# Mutating an antibody Fv against SinR

The target is the HTH-type transcriptional regulator SinR from Bacillota: MSEFTLIVGKRIRKARKAKNLTLEELAERCGLHPAYIGQLERGVKNASLYTLEKIACALELSLTDLVGNSDIVTETAKTNIPADCRSIICTLPPQSHELVYELLKQIINLER

The starting Fv, numbered sequentially along its heavy (H:) and light (L:) chains: VH: QVQLQQPGAELVKPGASVKLSCKASGYLDDDDNIHWVKQRPGHGLEWIGEIDPDKGETNYNEKIQKKATLTADKSSSTAFMQLSSLTSEDSAVYYCARSDFYYTLDVWGAGTTVTVSS VL: DILLTQSPAILSVSPGERVSFSCRASQSINNVLHWYQQRTNGSPRLLIKYASTLVSGIPSRFSGSGSGTDFTLSINSVESEDIANYYCQQNYDLPFTFGSGTKLEIK

A model of the two together, with the target as the first chain:
């Protein structure tokens, strides 16, 4: 079990409770079982990105709000700049991914 | 530092109800839940249920006869468990415990000994 | 319900010996297994979380291992203060359940 799974689960629970939804009500919105959402909230199961997107939609959040790196504290990962960059890119909407790619290409050209 | 305060003992008659308290001192995170655990001599530990003391949301052990009702009073930082229709099977020590970020029971009250005398 | 079976019911050892407590789950619970100590007339005390993570403030002579269905709590050199009942507990699935416990005695 990773600390990331615990953090995502905590975010799901906080968002659900902020909307005053029961597990049953969120499950109905997502087409998932309440027990499974309970396991996700406790961080004892991993969910696919597809599942997390359904939950985010039901909570009126973006996928980035659930899986974004802004509140994640990882003692061992903080020195890995390439992994940090990837995490930042993953928090962006798909439309922005091509923009990031173009910016990286410009940086490579400046190195010359 | 969180501490959980419980009264030491309750003596009750069969068929009556009792309301057990669990007062939290110190700071509870908005993620923290209060759990209730029953311990009869010779039967080990049995999870009764949990409550979110801020929002009032509960989960119960559905395998146990519906004896317990969990409530909380946010203003007094106190969780409550009401046990109804008591029988000798309900004589036990009842603990409250806090679950943390890791969803583990890391802080426990001293327990309330409930004795149901016939 | 996920049944946790602890064996043996009683362990009797001499001070300084190594002792191991067994907990077996009726289905895989990954590493979502926690260990508690309860001394006579005391409340349970969390020792190990997620099968193998030692809780802050717990002596390093305690360790845990296992995943899936088979889990072990170990004390590498038993001390007299370790006389207690030891329980495993899972929160993988509702309802949360505890094992029946193993009592540690010092001979």
């Amino acid at each position: 079990m990773s600390e990331f799974t615990l953090i995502v689960g905590k975010r799901i629970r906080k968002a659900r409770k902020a909307k005053n939804l029961t597990l049953e009500e969120l499950a109905e919105r997502c087409g998932l079982h309440p027990a499974y959402i309970g396991q996700l909230e406790r961080g004892v199961k991993n969910a696919s990105l597809y599942t997390l997107e359904k939950i985010a939609c039901a909570l009126e959040l973006s996928l980035t709000d659930l899986v974004g790196n802004s509140d994640i504290v990882t003692e061992t990962a903080k020195t890995n700049i390439p992994a940090d960059c990837r995490s930042i890119i993953c928090t962006l909407p798909p439309q922005s991914h091509e923009l990031v790619y173009e910016l990286l290409k410009q940086i490579i050209n400046l190195e010359r | 530092q969180v501490q959980l305060q419980q009264p030491g003992a309750e003596l009750v008659k069969p068929g009556a109800s009792v309301k057990l308290s669990c007062k939290a001192s110190g700071y509870l995170d908005d993620d923290d839940n209060i759990h209730w655990v029953k311990q009869r001599p010779g039967h080990g530990l049995e999870w009764i249920g949990e409550i979110d003391p801020d929002k009032g949301e509960t989960n119960y052990n559905e395998k146990i006869q519906k004896k317990a009702t969990l409530t909380a009073d946010k203003s007094s930082s106190t969780a409550f468990m009401q046990l109804s229709s008591l029988t000798s099977e309900d004589s036990a020590v009842y603990y409250c415990a806090r679950s943390d970020f890791y969803y583990t029971l890391d802080v426990w009250g001293a327990g309330t000994t409930v004795t149901v005398s016939s | 319900d996920i049944l946790l079976t602890q064996s043996p019911a009683i362990l009797s050892v001499s001070p300084g010996e190594r002792v191991s407590f067994s907990c077996r789950a009726s289905q895989s619970i990954n590493n979502v297994l926690h260990w508690y100590q309860q001394r006579t007339n005391g409340s349970p005390r969390l020792l190990i979380k997620y099968a193998s993570t030692l809780v802050s403030g717990i002596p390093s002579r305690f360790s845990g291992s296992g995943s899936g269905t088979d889990f072990t709590l170990s004390i590498n050199s038993v001390e007299s203060e370790d006389i207690a009942n030891y329980y495993c507990q899972q929160n993988y699935d509702l309802p949360f359940t505890f094992g029946s416990g193993t009592k540690l005695e010092i001979k």

All structures here are computed, and each change in binding reflects a prediction of the variant's interface, not a measurement.

## Around the target's Arg42, Val44 and Lys10

Round 1 puts glutamate in place of L:Asn91. Compared with the parent (the best design so far, here the starting Fv), this produces looser predicted binding. The backbone of L:Asn91, in CDR-L3, hydrogen-bonds to the target's Arg42 (target residues carry no prefix). Glutamate loses that bond and only grazes Arg42 and Val44, forming no salt bridge despite its charge. CDR-H3 also adjusts: H:Phe101 leaves Ile7 and gains a backbone bond to Lys10, while H:Tyr103 settles against Leu6 and Lys10. The mutation is dropped.

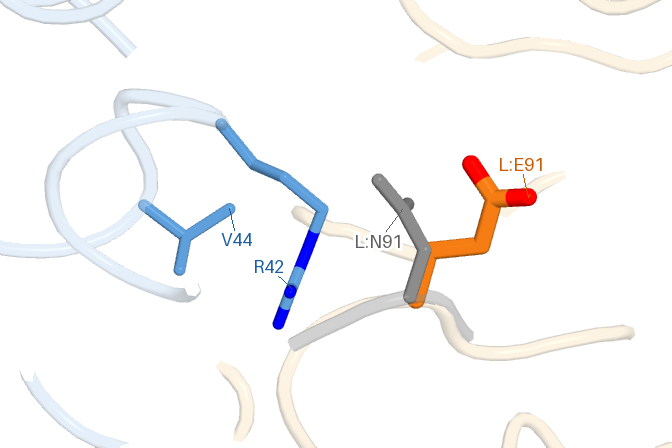
Glutamate in place of L:Asn91 near Arg42 and Val44, with the old side chain in gray, the new one in orange and target residues in blue. In every panel, a dashed line is a polar contact in that particular model; the text counts only contacts that most of the models share.

Round 2 tests tyrosine in place of H:Asp31 and histidine in place of L:Tyr50. Against the parent, predicted binding is weaker. In CDR-H1, tyrosine still lies against Lys10 but cannot keep the aspartate's salt bridge to it. In CDR-L2, histidine touches Met1 as tyrosine did, and elsewhere H:Asn33 gains a hydrogen bond to Arg13. The lost charge pair is a plausible cause, but the effects cannot be separated. Neither mutation is kept.

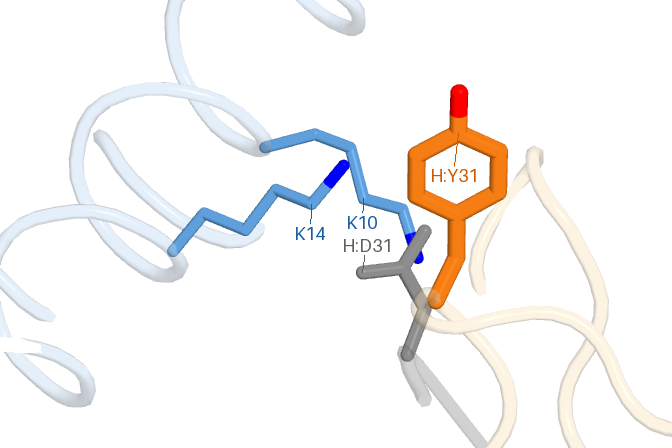
Tyrosine in place of H:Asp31, with Lys10 and Lys14.

Round 3 tries asparagine in place of L:Tyr92, and the bottom line is poorer predicted binding. The backbone bonds to Gln39 and Arg42 survive, but the ring's packing against Val44 and Lys45 disappears. L:Asp93 gains a hydrogen bond to Gln39 and L:Leu94 leans on Arg42, apparently without making up for that covered surface. Tyrosine stays.

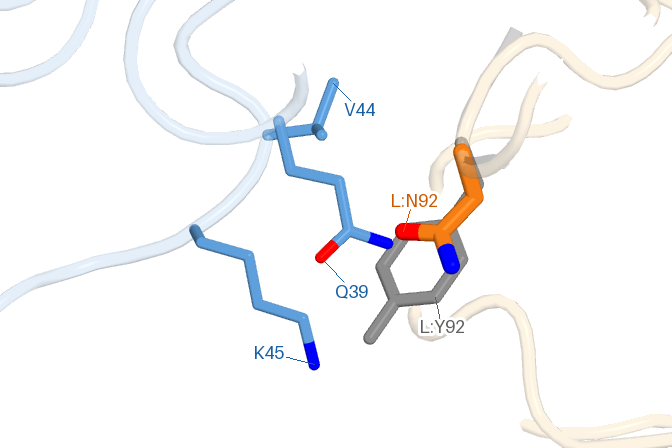
Asparagine in place of L:Tyr92, with Gln39, Val44 and Lys45.

Round 4 combines leucine in place of L:Val32 with valine in place of L:Leu94. Relative to the parent, this binder shows a large loss of predicted affinity. L:Val32, in CDR-L1, rests against Val44, whereas L:Leu94 only brushes Arg42. The variant cannot be placed reliably on the target, so its contacts are unknown, and this round alone cannot assign the loss. Both mutations are discarded.

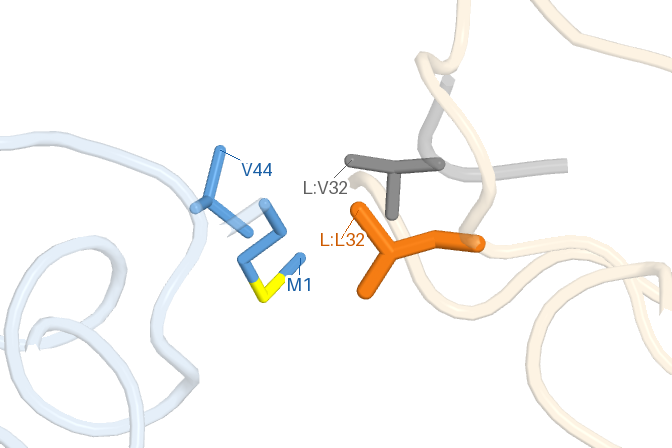
Leucine in place of L:Val32, with Met1 and Val44.

## The basic stretch from Arg13 to Lys17

Round 5 places glutamine at H:Glu57, and predicted target engagement is reduced relative to the parent. This CDR-H2 glutamate forms salt bridges with Arg16 and Lys17 and also lies against Lys17. Glutamine instead hydrogen-bonds to Arg16 and the backbone of Leu21, while H:Asn33 picks up a bond to Lys17. Since the side chains are nearly the same shape, the negative charge is probably what matters. Glutamate is retained.

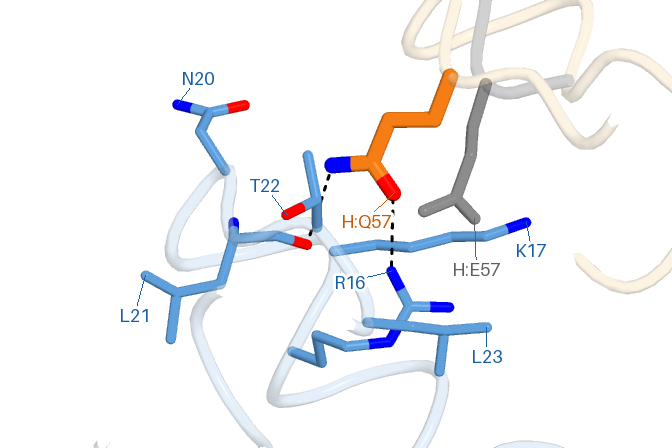
Glutamine in place of H:Glu57, with Arg16, Lys17 and Leu21 among the surrounding residues.

In round 6, arginine in place of H:Tyr103 presumably makes the binder inferior to the parent, by the modelled binding. The CDR-H3 tyrosine packs against Arg13 and Arg42. Arginine keeps the Arg42 contact but brings a positive charge close to Arg13. Repulsion likely outweighs the new hydrogen bonds to Arg13 from H:Asn33 and the H:Asp31 backbone. The parent stands.

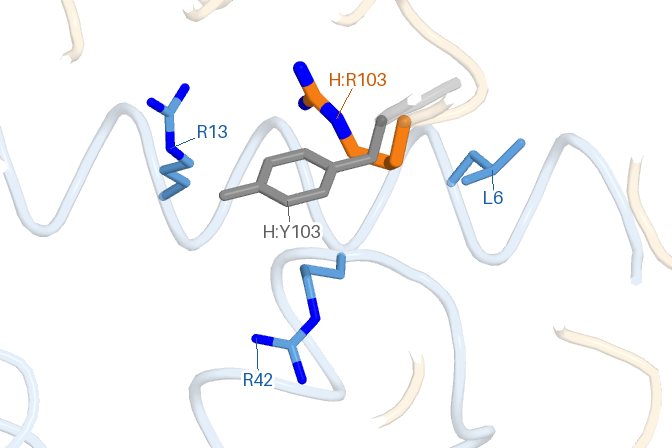
Arginine in place of H:Tyr103, with Leu6, Arg13 and Arg42.

## The light chain near Met1 and Val44

Round 7, with phenylalanine in place of L:Asn31, gives looser computed binding than the parent. The CDR-L1 asparagine only skims Met1, and phenylalanine finds no lasting contact with the target. So small a change in contacts does not explain the loss. The mutation is set aside.

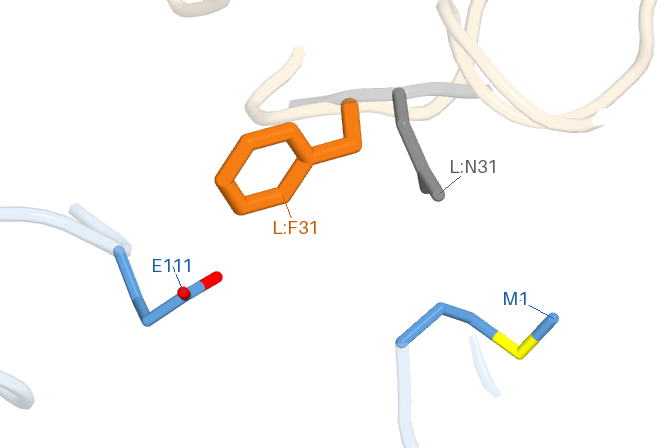
Phenylalanine in place of L:Asn31, with Met1 and Glu111.

Round 8 sets serine in place of L:Asn30 against the parent, and predicted binding is about equivalent. Asparagine makes a glancing contact with Val44, and the shorter serine makes no consistent one. This side chain appears to contribute little, and the parent is unchanged.

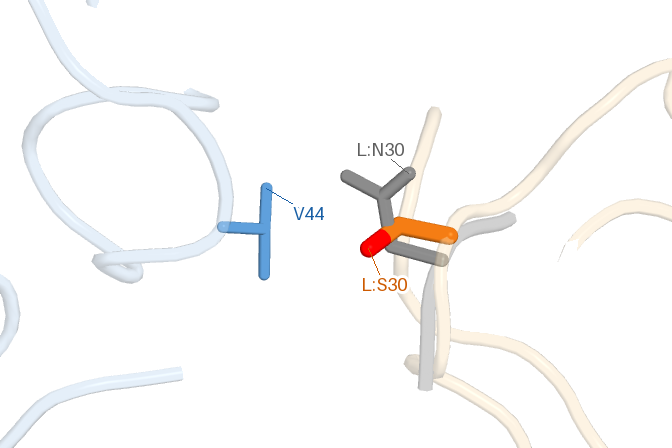
Serine in place of L:Asn30, with Val44.

Round 9 introduces tryptophan in place of L:Tyr50, and the result is improved predicted binding. Tyrosine packs against Met1 alone, while the larger indole also reaches Leu6 and Val44. Covering these nonpolar side chains together is the likely benefit, and H:Tyr103 also gains a hydrogen bond to Arg13. This variant becomes the parent.

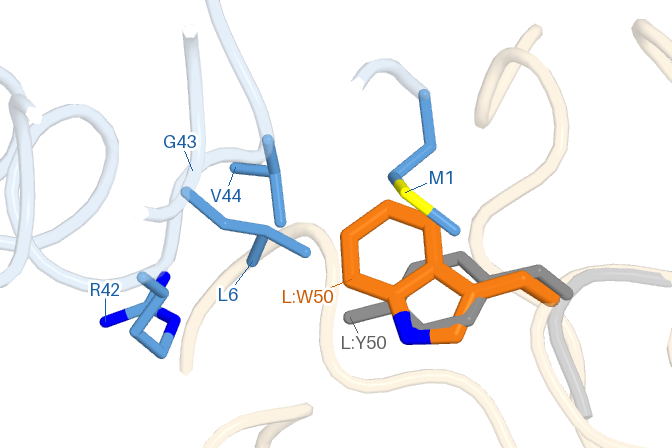
Tryptophan in place of L:Tyr50, with Met1, Leu6, Arg42, Gly43 and Val44.

Round 10 returns to leucine in place of L:Val32, now by itself. Compared with the new parent, the binder shows a steep loss of predicted affinity. Where valine sat against Val44, there is again no dependable pose to inspect. Leucine is just as nonpolar but longer and differently branched, which suggests a tight steric fit. This mutation could also account for round 4, leaving the effect of valine at L:94 unknown. L:Val32 stays.

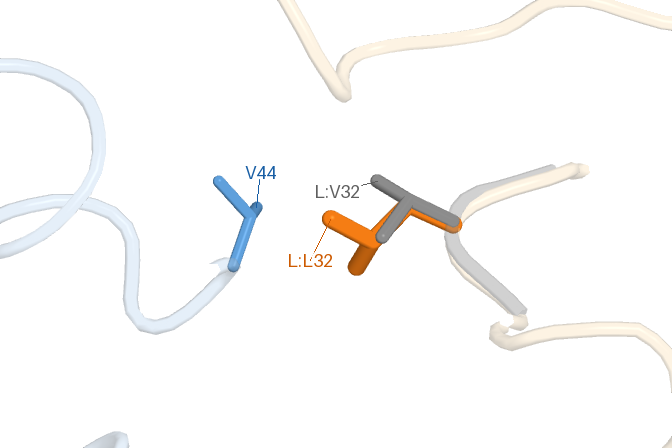
Leucine in place of L:Val32 beside Val44, with the variant overlaid on the parent's pose.

## CDR-H3 and the target's first helix

Round 11 pairs proline in place of H:Phe101 with tyrosine in place of L:Trp50. Predicted target engagement falls far below the parent's. Phenylalanine spans Leu6, Ile7 and Lys10, but proline reaches only Lys10. The restored tyrosine makes only faint contact with Met1, Leu6 and Arg42, and a salt bridge gained between H:Asp31 and Lys10 does not rescue the variant. Undoing round 9 probably explains some of the drop, and lost packing or proline's backbone constraint may add to it. Neither mutation is carried forward.

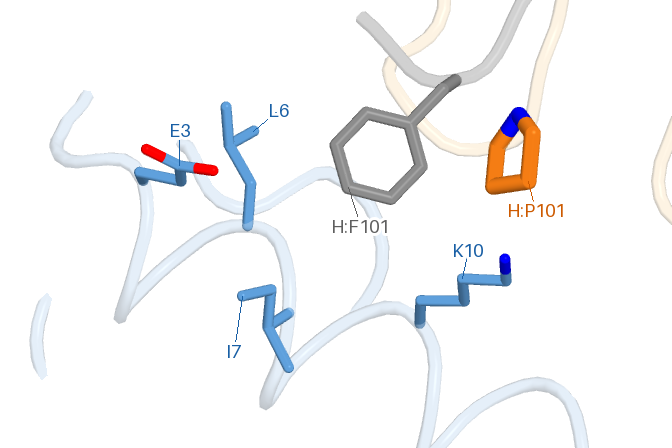
Proline in place of H:Phe101, with Glu3, Leu6, Ile7 and Lys10.

In round 12, phenylalanine in place of H:Tyr103 is expected to bind about on par with the parent. Without the hydroxyl, the hydrogen bond to Arg13 goes, but the ring keeps Arg42 and adds packing against Leu6 and Lys10. The bond seems either dispensable or balanced by the added packing. The parent keeps its tyrosine.

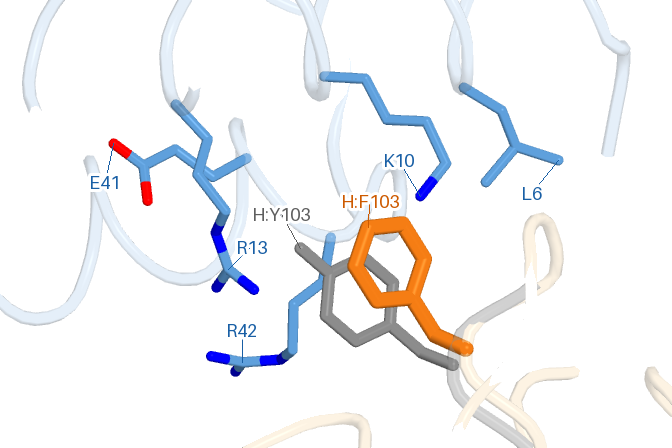
Phenylalanine in place of H:Tyr103, with Leu6, Lys10, Arg13, Glu41 and Arg42.

Round 13 brings tryptophan in place of H:Tyr103 and aspartate in place of L:Asn31, which together produce tighter predicted binding than the parent. Tryptophan gives up the hydrogen bond to Arg13 and packs against Lys10, Arg13 and Arg42. A broad, electron-rich ring is well suited to such long, positively charged side chains. Aspartate turns a marginal contact with Met1 into a hydrogen bond to its backbone. Either mutation or both could supply the gain, and both enter the new parent.

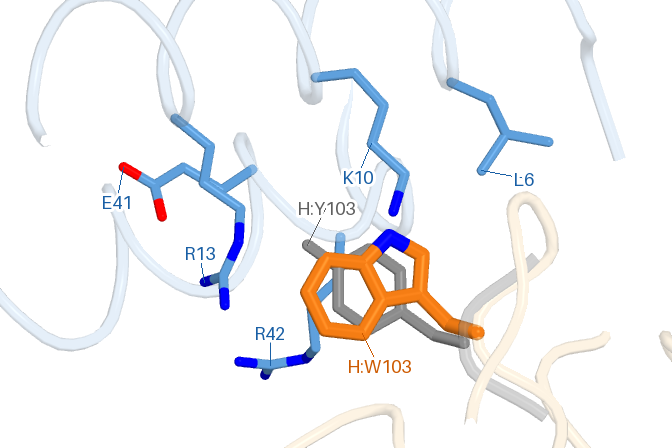
Tryptophan in place of H:Tyr103, with Leu6, Lys10, Arg13, Glu41 and Arg42.

Round 14 tests methionine in place of H:Tyr102, and against the parent, computed binding is weaker. Both residues pack against Met1 and Leu6, but only tyrosine hydrogen-bonds to Glu3. H:Trp103 also loses its packing on Lys10, although H:Asp52 gains a salt bridge to Arg13. The tyrosine may therefore both supply a polar contact and help position its neighbor. It is retained.

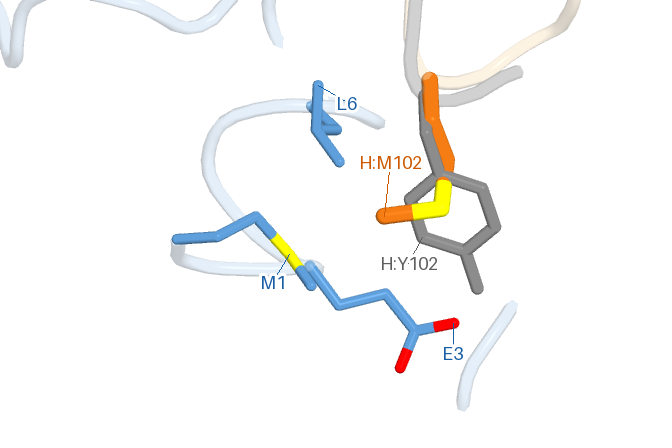
Methionine in place of H:Tyr102, with Met1, Glu3 and Leu6.

## CDR-H2 at Lys17 and CDR-L1 at Val44

Round 15 puts proline in place of H:Asp52, and the upshot is poorer predicted binding. Aspartate lies against Lys17 and forms a salt bridge with it, whereas proline hardly reaches it. H:Lys55 and H:Glu57 also stop packing against Lys17, and H:Asn33 loses its bond to Arg13. These wider losses suggest that proline disturbs the loop as well as removing a charge. Aspartate stays.

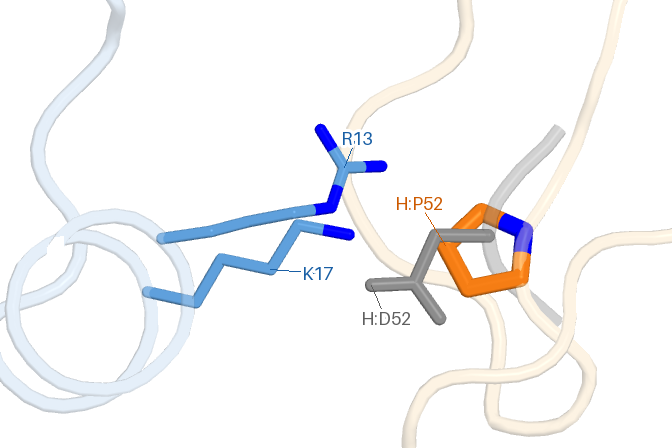
Proline in place of H:Asp52, with Arg13 and Lys17.

Round 16 combines asparagine in place of H:Asp52 with tryptophan in place of L:Val32. Next to the parent, this binder shows a large loss of predicted affinity. No trustworthy pose emerges, so the new contacts cannot be read. Asparagine lacks the charge that pairs with Lys17, and tryptophan is much bulkier than the valine beside Val44. Crowding would agree with round 10, but neither mutation is isolated here. Both are dropped.

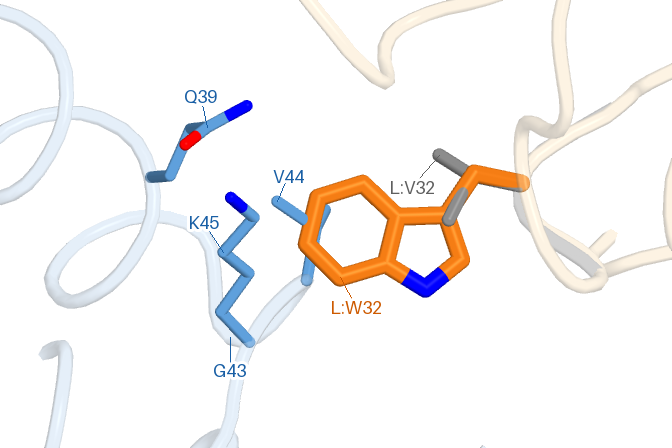
Tryptophan in place of L:Val32 near Gln39, Gly43, Val44 and Lys45, with the variant overlaid on the parent's pose.

## The whole interface

The best design overall comes from round 13 and carries tryptophan in place of L:Tyr50, aspartate in place of L:Asn31 and tryptophan in place of H:Tyr103. Its predicted binding is far better than that of the starting Fv, and its interface is modelled with confidence.

Its sequence is: VH: QVQLQQPGAELVKPGASVKLSCKASGYLDDDDNIHWVKQRPGHGLEWIGEIDPDKGETNYNEKIQKKATLTADKSSSTAFMQLSSLTSEDSAVYYCARSDFYWTLDVWGAGTTVTVSS VL: DILLTQSPAILSVSPGERVSFSCRASQSINDVLHWYQQRTNGSPRLLIKWASTLVSGIPSRFSGSGSGTDFTLSINSVESEDIANYYCQQNYDLPFTFGSGTKLEIK

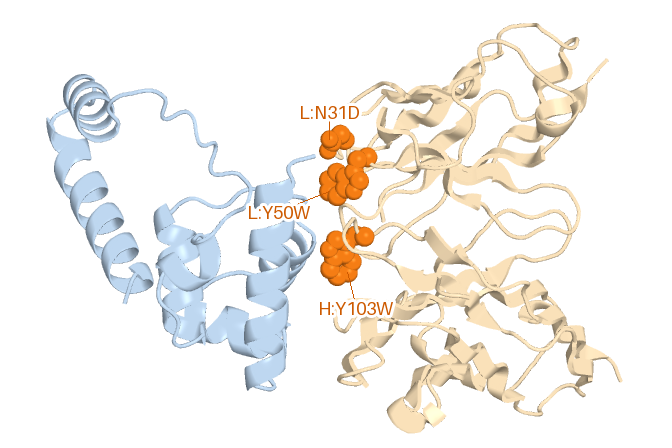
The final complex, with the target in pale blue, the binder in pale orange and the side chains that differ from the start as orange spheres.

The predictions favor aromatic cover over the target's nonpolar surface: L:Trp50 across Met1, Leu6 and Val44, H:Phe101 across Leu6, Ile7 and Lys10, and L:Tyr92 against Val44 and Lys45. H:Tyr102 adds packing and a hydrogen bond to Glu3. At H:103, between Arg13 and Arg42, they favor an uncharged aromatic ring. Tryptophan there belongs to the best design, though it shares the credit with L:Asp31 and its bond to the Met1 backbone.

At the basic stretch, they favor acidic side chains, with H:Glu57 facing Arg16 and Lys17 and H:Asp52 facing Lys17. They also favor keeping L:Asn91, whose backbone joins that of L:Tyr92 in holding Arg42, and the compact L:Val32 against Val44.

The changes they disfavor are a larger side chain at L:32, a positive charge at H:103, phenylalanine at L:31, loss of the CDR-H2 acids, and smaller or nonaromatic replacements for the rings that cover Met1, Leu6 and Val44.